Interface variants of a minibinder against a PTS EIIA type-2 domain-containing protein

An arginine projects from a helix of the target, a PTS EIIA type-2 domain-containing protein, and forms a polar cluster with a nearby histidine and tyrosine. A largely aliphatic surface adjoins the cluster, and a helical minibinder of 68 residues is modelled across both. All structures and changes in binding described here come from prediction, not experiment.

Target sequence: MEDKNIADYIKVETINLNLESKNKNAVIRELYNNLKQTNLIKDEEQGLNDIFKREDMGSTGIGKRIALPHAKTKAVDELMITFGISKNGISYNSVDDENVNIFFMFLCPENKTQEYLKVLARISRLIREDKFVNDLLKATSNQEILELIRKEEISS

Starting binder: MTPKEIVELAYERAKAAVREKNPGEKLYIVLQAAADAVQEVAEENPELKEELKKYIKELKKRIKKEEQ

A model of the two together, with the target as the first chain:
């Protein structure tokens, strides 16, 4: 059975707990550069452009200090996620007008709408608990991030 | 279909699709799925892009009010 959890899509080596970028376009590029480390992006220029095109249609800042920069793109053959933290926060035109500290960036093949909707729904459930969001911000290792996400997915 | 109707249809379809598996799903998440669908229309119809963005922005304001 291949009913994957969010943690199963996360490329742990790409997680960055100390994003250095200070604005929206810069943080999107910084996160994308981390995903490029996987060597799973077939067309790196197209993948990045598709993320910017999606963000231009409307901010992916969903409130509670979280944003989901993403794209459906021909540039990948599988759904993949990376995670990042900006400790100082970034102005992101989020739905609640607050800065964003936590980023889930993902790329999705154009024909995987069901997986995409599943990822959205599961992220929504995870972020409902303020304690979980605060625990992510306190994490000190990439593995701790994965463990926190897995634990919250089981309890949700 | 007008740009407004396109956005409303995308929202209705996104809500049904997202809430099929998660009936209590937050509307901000539904908005993300709707915006993805509207982006596809904007890419095929670049002349509509600014109006489509306008109605996405209006939908966001409506959802913000409903979620308070």
């Amino acid at each position: 059975m291949e009913d994957k959890n969010i943690a199963d899509y996360i490329k742990v080596e790409t997680i960055n707990l100390n994003l250095e970028s200070k604005n929206k376009n810069a943080v999107i590029r910084e996160l994308y550069n981390n995903l490029k480390q996987t060597n799973l992006i077939k067309d790196e220029e197209q993948g990045l452009n598709d993320i910017f095109k999606r963000e231009d249609m409307g901010s992916t800042g969903i409130g509670k200090r979280i944003a989901l920069p993403h794209a459906k793109t021909k540039a990948v053959d599988e759904l993949m996620i990376t995670f990042g933290i900006s400790k100082n926060g970034i102005s992101y035109n989020s739905v609640d007008d607050e800065n964003v500290n936590i980023f889930f960036m993902f790329l999705c093949p154009e024909n995987k709408t069901q997986e995409y909707l599943k990822v959205l729904a599961r992220i929504s459930r995870l972020i409902r608990e303020d304690k979980f969001v605060n625990d992510l911000l306190k994490a000190t290792s990439n593995q701790e991030i994965l463990e926190l996400i897995r634990k919250e997915e089981i309890s949700s | 279909m007008t740009p407004k109707e396109i956005v409303e249809l995308a929202y209705e379809r996104a809500k049904a699709a997202v809430r099929e598996k998660n009936p209590g799903e937050k509307l901000y998440i539904v908005l993300q799925a709707a915006a993805d669908a509207v982006q596809e229309v904007a890419e095929e119809n670049p002349e509509l892009k600014e109006e489509l963005k306008k109605y996405i922005k209006e939908l966001k304001k409506r959802i913000k009010k409903e979620e308070q």

Helix 2 of the starting binder runs along the site. Its Gln32 and Asp36 meet the arginine, target Arg54, while Tyr28 and Ile29 lie on the aliphatic surface and Gln39 reaches target Met57. From helix 3, Lys49 and Lys53 pair with target Asp56, and Lys64 with target Asp97. Each round mutates the template, meaning the best design so far, and is compared with it.

Round 1. Gln39→Ala, in helix 2, ranks about the same as the template. The glutamine lies against target Lys53, Arg54 and Met57. Alanine keeps only Met57, which binder Ala42 now touches as well. The outer part of the glutamine apparently contributes little, or the new contact offsets its loss. The template is unchanged.

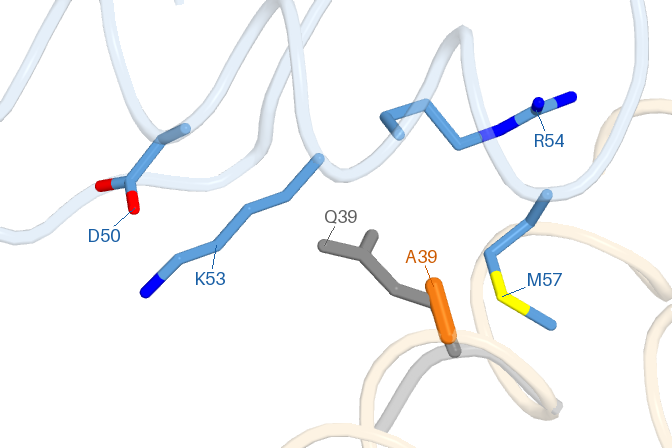
Gln39→Ala, with the old side chain in gray, the new one in orange, and target Asp50, Lys53, Arg54 and Met57 in blue. Dashes in these pictures mark polar contacts in a single prediction; only those that persist from model to model count as bonds in the text.

Round 2. Lys26→Gly, in the loop before helix 2, is neither favored nor disfavored by the calculation. Lysine and glycine alike only graze target Ser124 and Arg128, so removing the side chain seems to take little from the interface. The mutation is not carried forward.

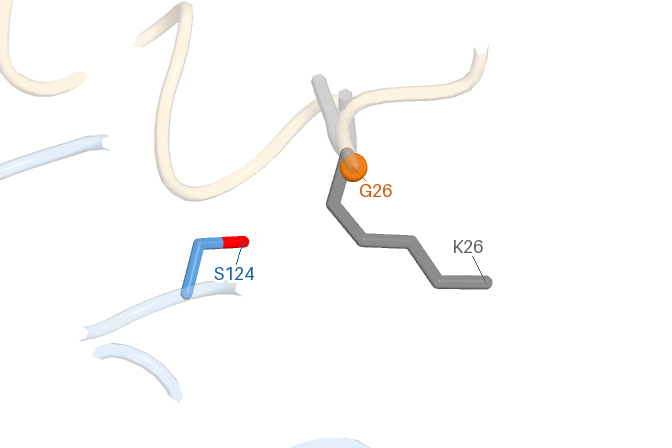
Lys26→Gly beside target Ser124.

Round 3. Ile29→Ser, in helix 2, is predicted to bind more weakly. Isoleucine rests on target Ile62, Leu120 and Ser124. Serine still touches Leu120 and forms a hydrogen bond to Ser124, but no longer reaches Ile62. A small hydroxyl side chain is probably a poor substitute for branched hydrocarbon on this mostly nonpolar patch, and new packing elsewhere, on target Ala121 and Met57, does not compensate. Ile29 stays.

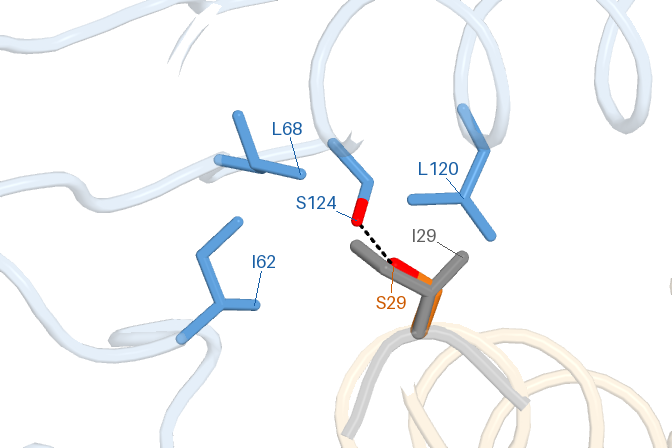
Ile29→Ser with target Ile62, Leu68, Leu120 and Ser124.

Round 4. Asp36→Pro, in the middle of helix 2, ranks far worse. The aspartate forms a salt bridge with target Arg54 and hydrogen bonds with His70 and Tyr116, whereas proline merely leans on target Lys72 and Tyr116. Neighboring contacts also shift: binder Gln32 gains hydrogen bonds to target Ser59 and Tyr116, and binder Tyr28 leaves target Val95. Loss of the carboxylate network is the likely cause, perhaps compounded by proline's tendency to distort a helix. Asp36 is retained.

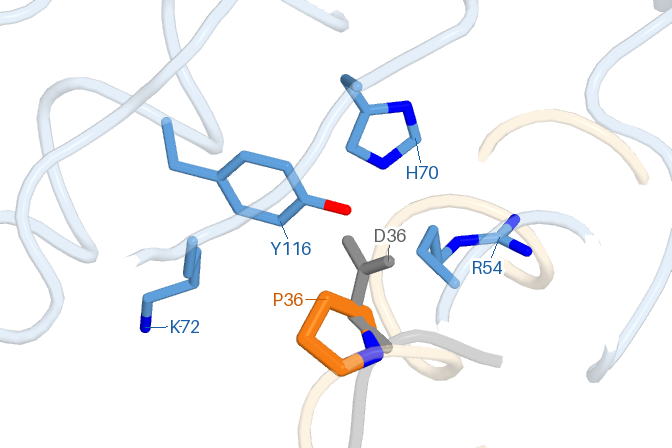
Asp36→Pro with target Arg54, His70, Lys72 and Tyr116.

Round 5. Ala35→Asp + Lys53→Met, in helices 2 and 3 respectively, is strongly disfavored by the calculation. In the template, Ala35 has marginal contact with target Arg54 and Met57, while binder Lys53 lies along target Asp56 and Met57 and forms a salt bridge to the aspartate. The variant cannot be placed reliably on the target, so its contacts are unknown. Crowding by the new carboxylate and loss of the salt bridge are both plausible, but the mutations cannot be judged separately. Neither is kept.

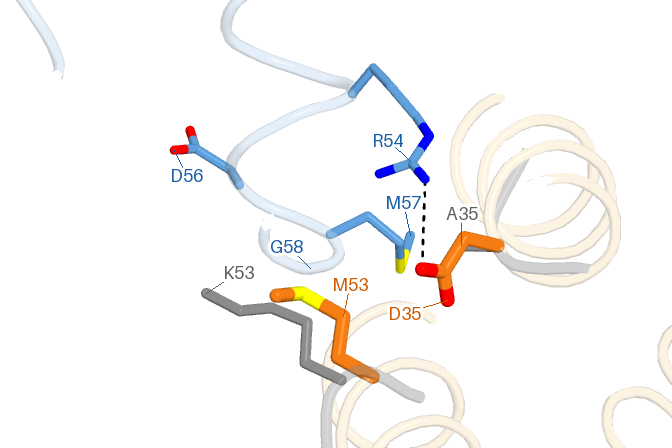
Ala35→Asp + Lys53→Met with target Arg54, Asp56, Met57 and Gly58.

Round 6. Val18→Leu, in helix 1, is predicted to bind more tightly. Valine scarcely reaches target Leu117, whereas the longer leucine packs against it. Binder Ile56 also comes into contact with target Met57. The gain probably reflects better burial of nonpolar surface, and the Leu18 variant becomes the template.

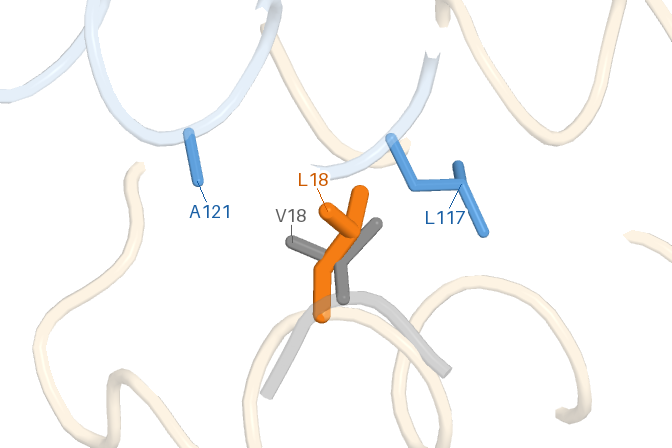
Val18→Leu with target Leu117 and Ala121.

Round 7. Ile29→Tyr is much less likely to bind, by the model. Tyrosine maintains contact with target Leu120 and Ser124 but gives up Ile62. Binder Asn22 and Gln32 gain packing on target Arg125 and Leu120, respectively, and the backbone of binder Gly24 loses a hydrogen bond to target Arg128. Taken with round 3, the result suggests that a compact aliphatic side chain fits this patch better than either a small polar group or a long phenolic one. The template keeps Ile29.

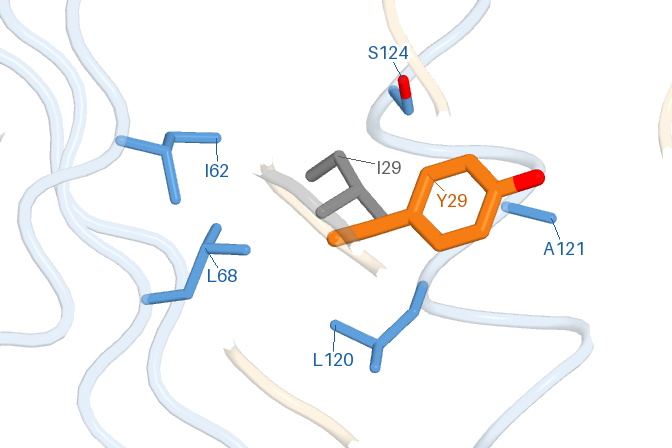
Ile29→Tyr with target Ile62, Leu68, Leu120, Ala121 and Ser124.

Round 8. Gln32→Asn, in helix 2, is inferior by the score. Glutamine hydrogen-bonds to target Arg54 and also lies against Ile62. Asparagine, one methylene shorter, still bonds to Arg54, through backbone as well as side chain, but loses Ile62. Binder Leu18 also parts from target Leu117. The length of glutamine seems to let it serve the polar cluster and the aliphatic surface together, and Gln32 remains.

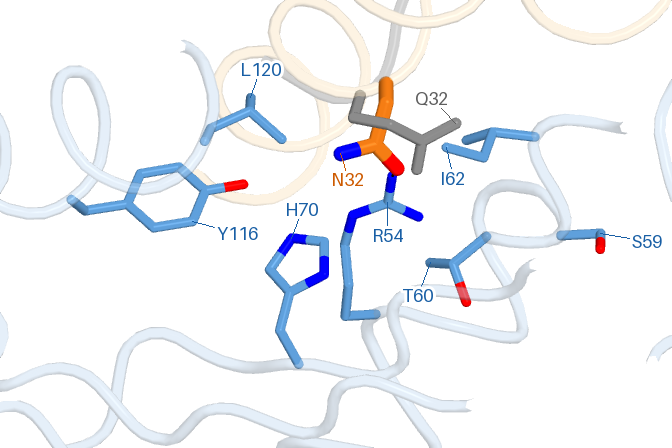
Gln32→Asn with target Arg54, Thr60, Ile62 and their neighbors.

Round 9. Lys26→His + Asp36→Tyr ranks far below the template. No dependable bound arrangement emerges, so the new side chains cannot be assigned contacts. Suspicion falls on position 36, where a bulky neutral ring replaces the partner of target Arg54, His70 and Tyr116, since position 26 has little contact and tolerates glycine. The pair does not isolate that effect, however, and both mutations are dropped.

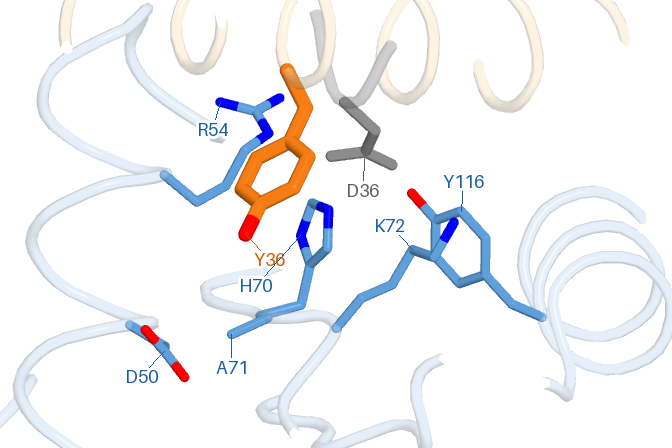
Asp36→Tyr, laid onto the earlier design's pose, with target Arg54, His70, Lys72 and Tyr116 among the residues drawn.

Round 10. Asn22→His, in the loop after helix 1, is disfavored by the calculation. In the current template the asparagine only brushes target Arg125. Histidine hydrogen-bonds to that arginine and packs against it and Ala121, while binder Gln32 gains target Thr60. Elsewhere, binder Leu18, Gly24 and Ile56 lose their respective contacts with target Leu117, Arg128 and Met57. The local gain may therefore come at the expense of the wider fit. Asn22 is kept.

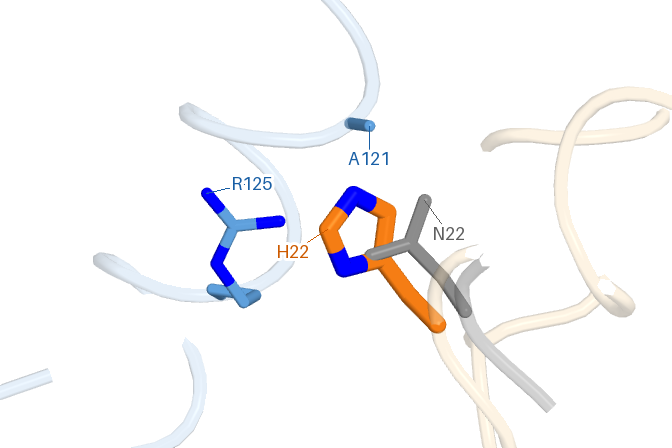
Asn22→His with target Ala121 and Arg125.

Round 11. Asp36→Leu is predicted to bind far more weakly. The model finds no trustworthy placement for this variant, and here a single mutation is responsible. Leucine resembles aspartate in its branching and suits a helix, but its side chain can neither pair with target Arg54 nor hydrogen-bond to His70 and Tyr116. This points to the carboxylate itself as the important feature, consistent with rounds 4 and 9. The template stands.

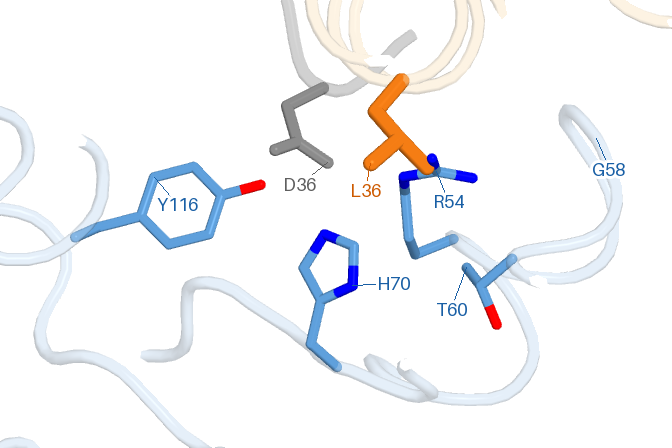
Asp36→Leu, laid onto the earlier design's pose, with target Arg54, Gly58, Thr60, His70 and Tyr116.

Round 12. Tyr28→Leu, near the start of helix 2, ranks worse. The tyrosine sits against Val95 in a target loop. Leucine loses that contact and makes only a glancing one with target Ile62. Hydrophobic character alone appears insufficient when the side chain does not settle on the surface, and leucine is not adopted.

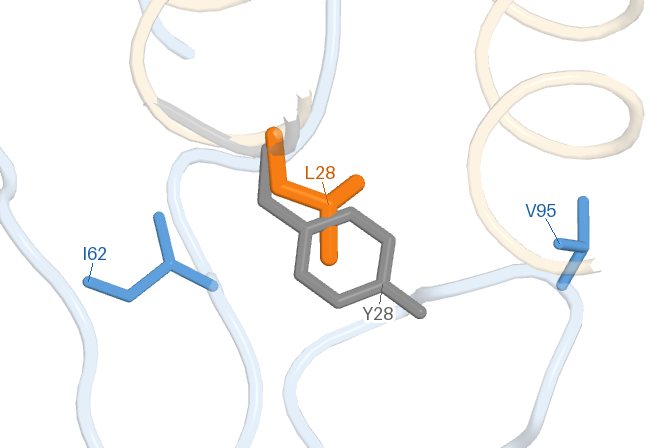
Tyr28→Leu with target Ile62 and Val95.

Round 13. Gln39→Tyr leaves predicted binding essentially unchanged. The ring covers target Lys53 and Met57, as glutamine does in this template, and adds Arg54. Binder Gln32 gains contacts with target Ser59 and Thr60, while binder Ile56 loses Met57. Since both alanine and tyrosine are neutral here, side-chain size seems to matter little at position 39. Glutamine stays in the template.

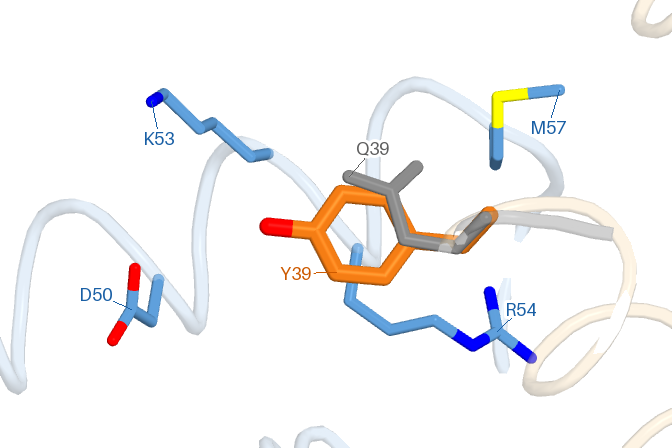
Gln39→Tyr with target Asp50, Lys53, Arg54 and Met57.

Round 14. Tyr28→Met + Ile29→Tyr is markedly inferior by the score. Methionine preserves the contact with target Val95 and adds Ile62. Tyr29 touches Ile62, Leu120 and Ser124, as isoleucine does, and extends to target Leu68 and Ile127, although binder Ile56 loses Met57. These contacts do not explain so large a drop. Ile29→Tyr alone also fares very poorly in round 7, making it the likelier cause, while the effect of methionine is unresolved. Neither mutation is retained.

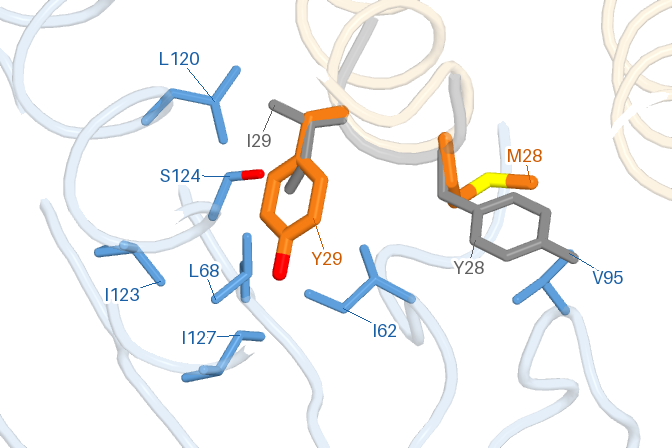
Tyr28→Met + Ile29→Tyr with target Ile62, Leu68, Val95, Leu120, Ile123, Ser124 and Ile127.

Round 15. Glu25→Val, in the loop between helices 1 and 2, is favored by the calculation. Glutamate hydrogen-bonds to target Ser124, whereas valine packs against both Ser124 and Ala121. A short nonpolar side chain may cover these small helical residues at a lower desolvation cost than a carboxylate. The bond from the binder Gly24 backbone to target Arg128 disappears here too, so its loss is unlikely to account for rounds 7 and 10 by itself. Val25 joins Leu18 in the template.

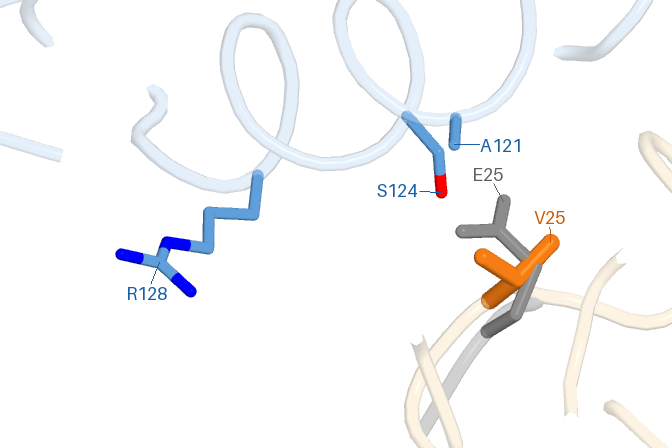
Glu25→Val with target Ala121, Ser124 and Arg128.

Round 16. Lys21→Ile + Tyr28→Ser is more likely to bind, by the model. Lys21, at the end of helix 1, has no persistent target contact, but isoleucine lies across target Leu117, Lys118 and Ala121. Ser28 holds the Val95 contact that leucine loses in round 12, and it also touches target Ile62 and hydrogen-bonds to its backbone. Binder Leu18 and Asn22 gain contacts with Ala121, and Ile29 reaches target Ile123, while Val25 leaves Ala121 and Gln39 leaves target Lys53. Added nonpolar coverage and closer seating of helix 2 could both contribute, and neither mutation is tested alone. Both are carried forward.

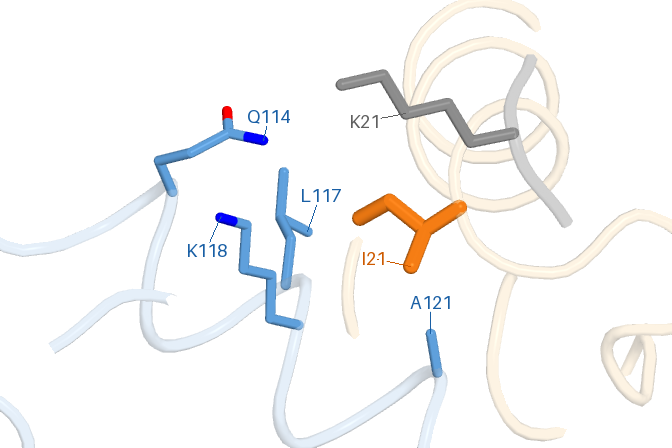
Lys21→Ile with target Gln114, Leu117, Lys118 and Ala121.

The best design overall is that of round 16, which carries Val18→Leu + Lys21→Ile + Glu25→Val + Tyr28→Ser. It ranks far better than the starting binder, and its interface is predicted with confidence.

Final binder: MTPKEIVELAYERAKAALREINPGVKLSIVLQAAADAVQEVAEENPELKEELKKYIKELKKRIKKEEQ

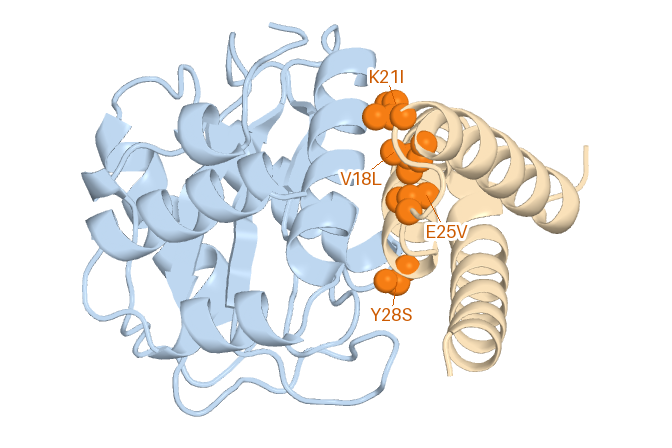
The final complex, with the target in pale blue, the binder in pale orange, and side chains that differ from the start as orange spheres.

The predictions favor a binder whose helix 2 engages the polar cluster and the aliphatic surface together. Aspartate is preferred at position 36, facing target Arg54, His70 and Tyr116, and every variant that replaces it ranks far worse. Glutamine at 32 spans target Arg54 and Ile62, a reach that asparagine lacks. Isoleucine at 29 suits the patch around target Ile62 and Leu120, where serine is disfavored and tyrosine strongly so, even when it touches more of the target.

Along the target helix from Leu117 to Ser124, the predictions favor aliphatic side chains on the binder: leucine at 18, valine at 25, and isoleucine at 21 in combination with serine at 28. The best design also retains the helix 3 lysines that pair with target Asp56 and Asp97, although none is tested on its own. Binder positions 26 and 39 accept the single mutations tried without benefit. Histidine at 22, leucine at 28 and the pair Ala35→Asp + Lys53→Met are predicted to weaken binding and are best avoided.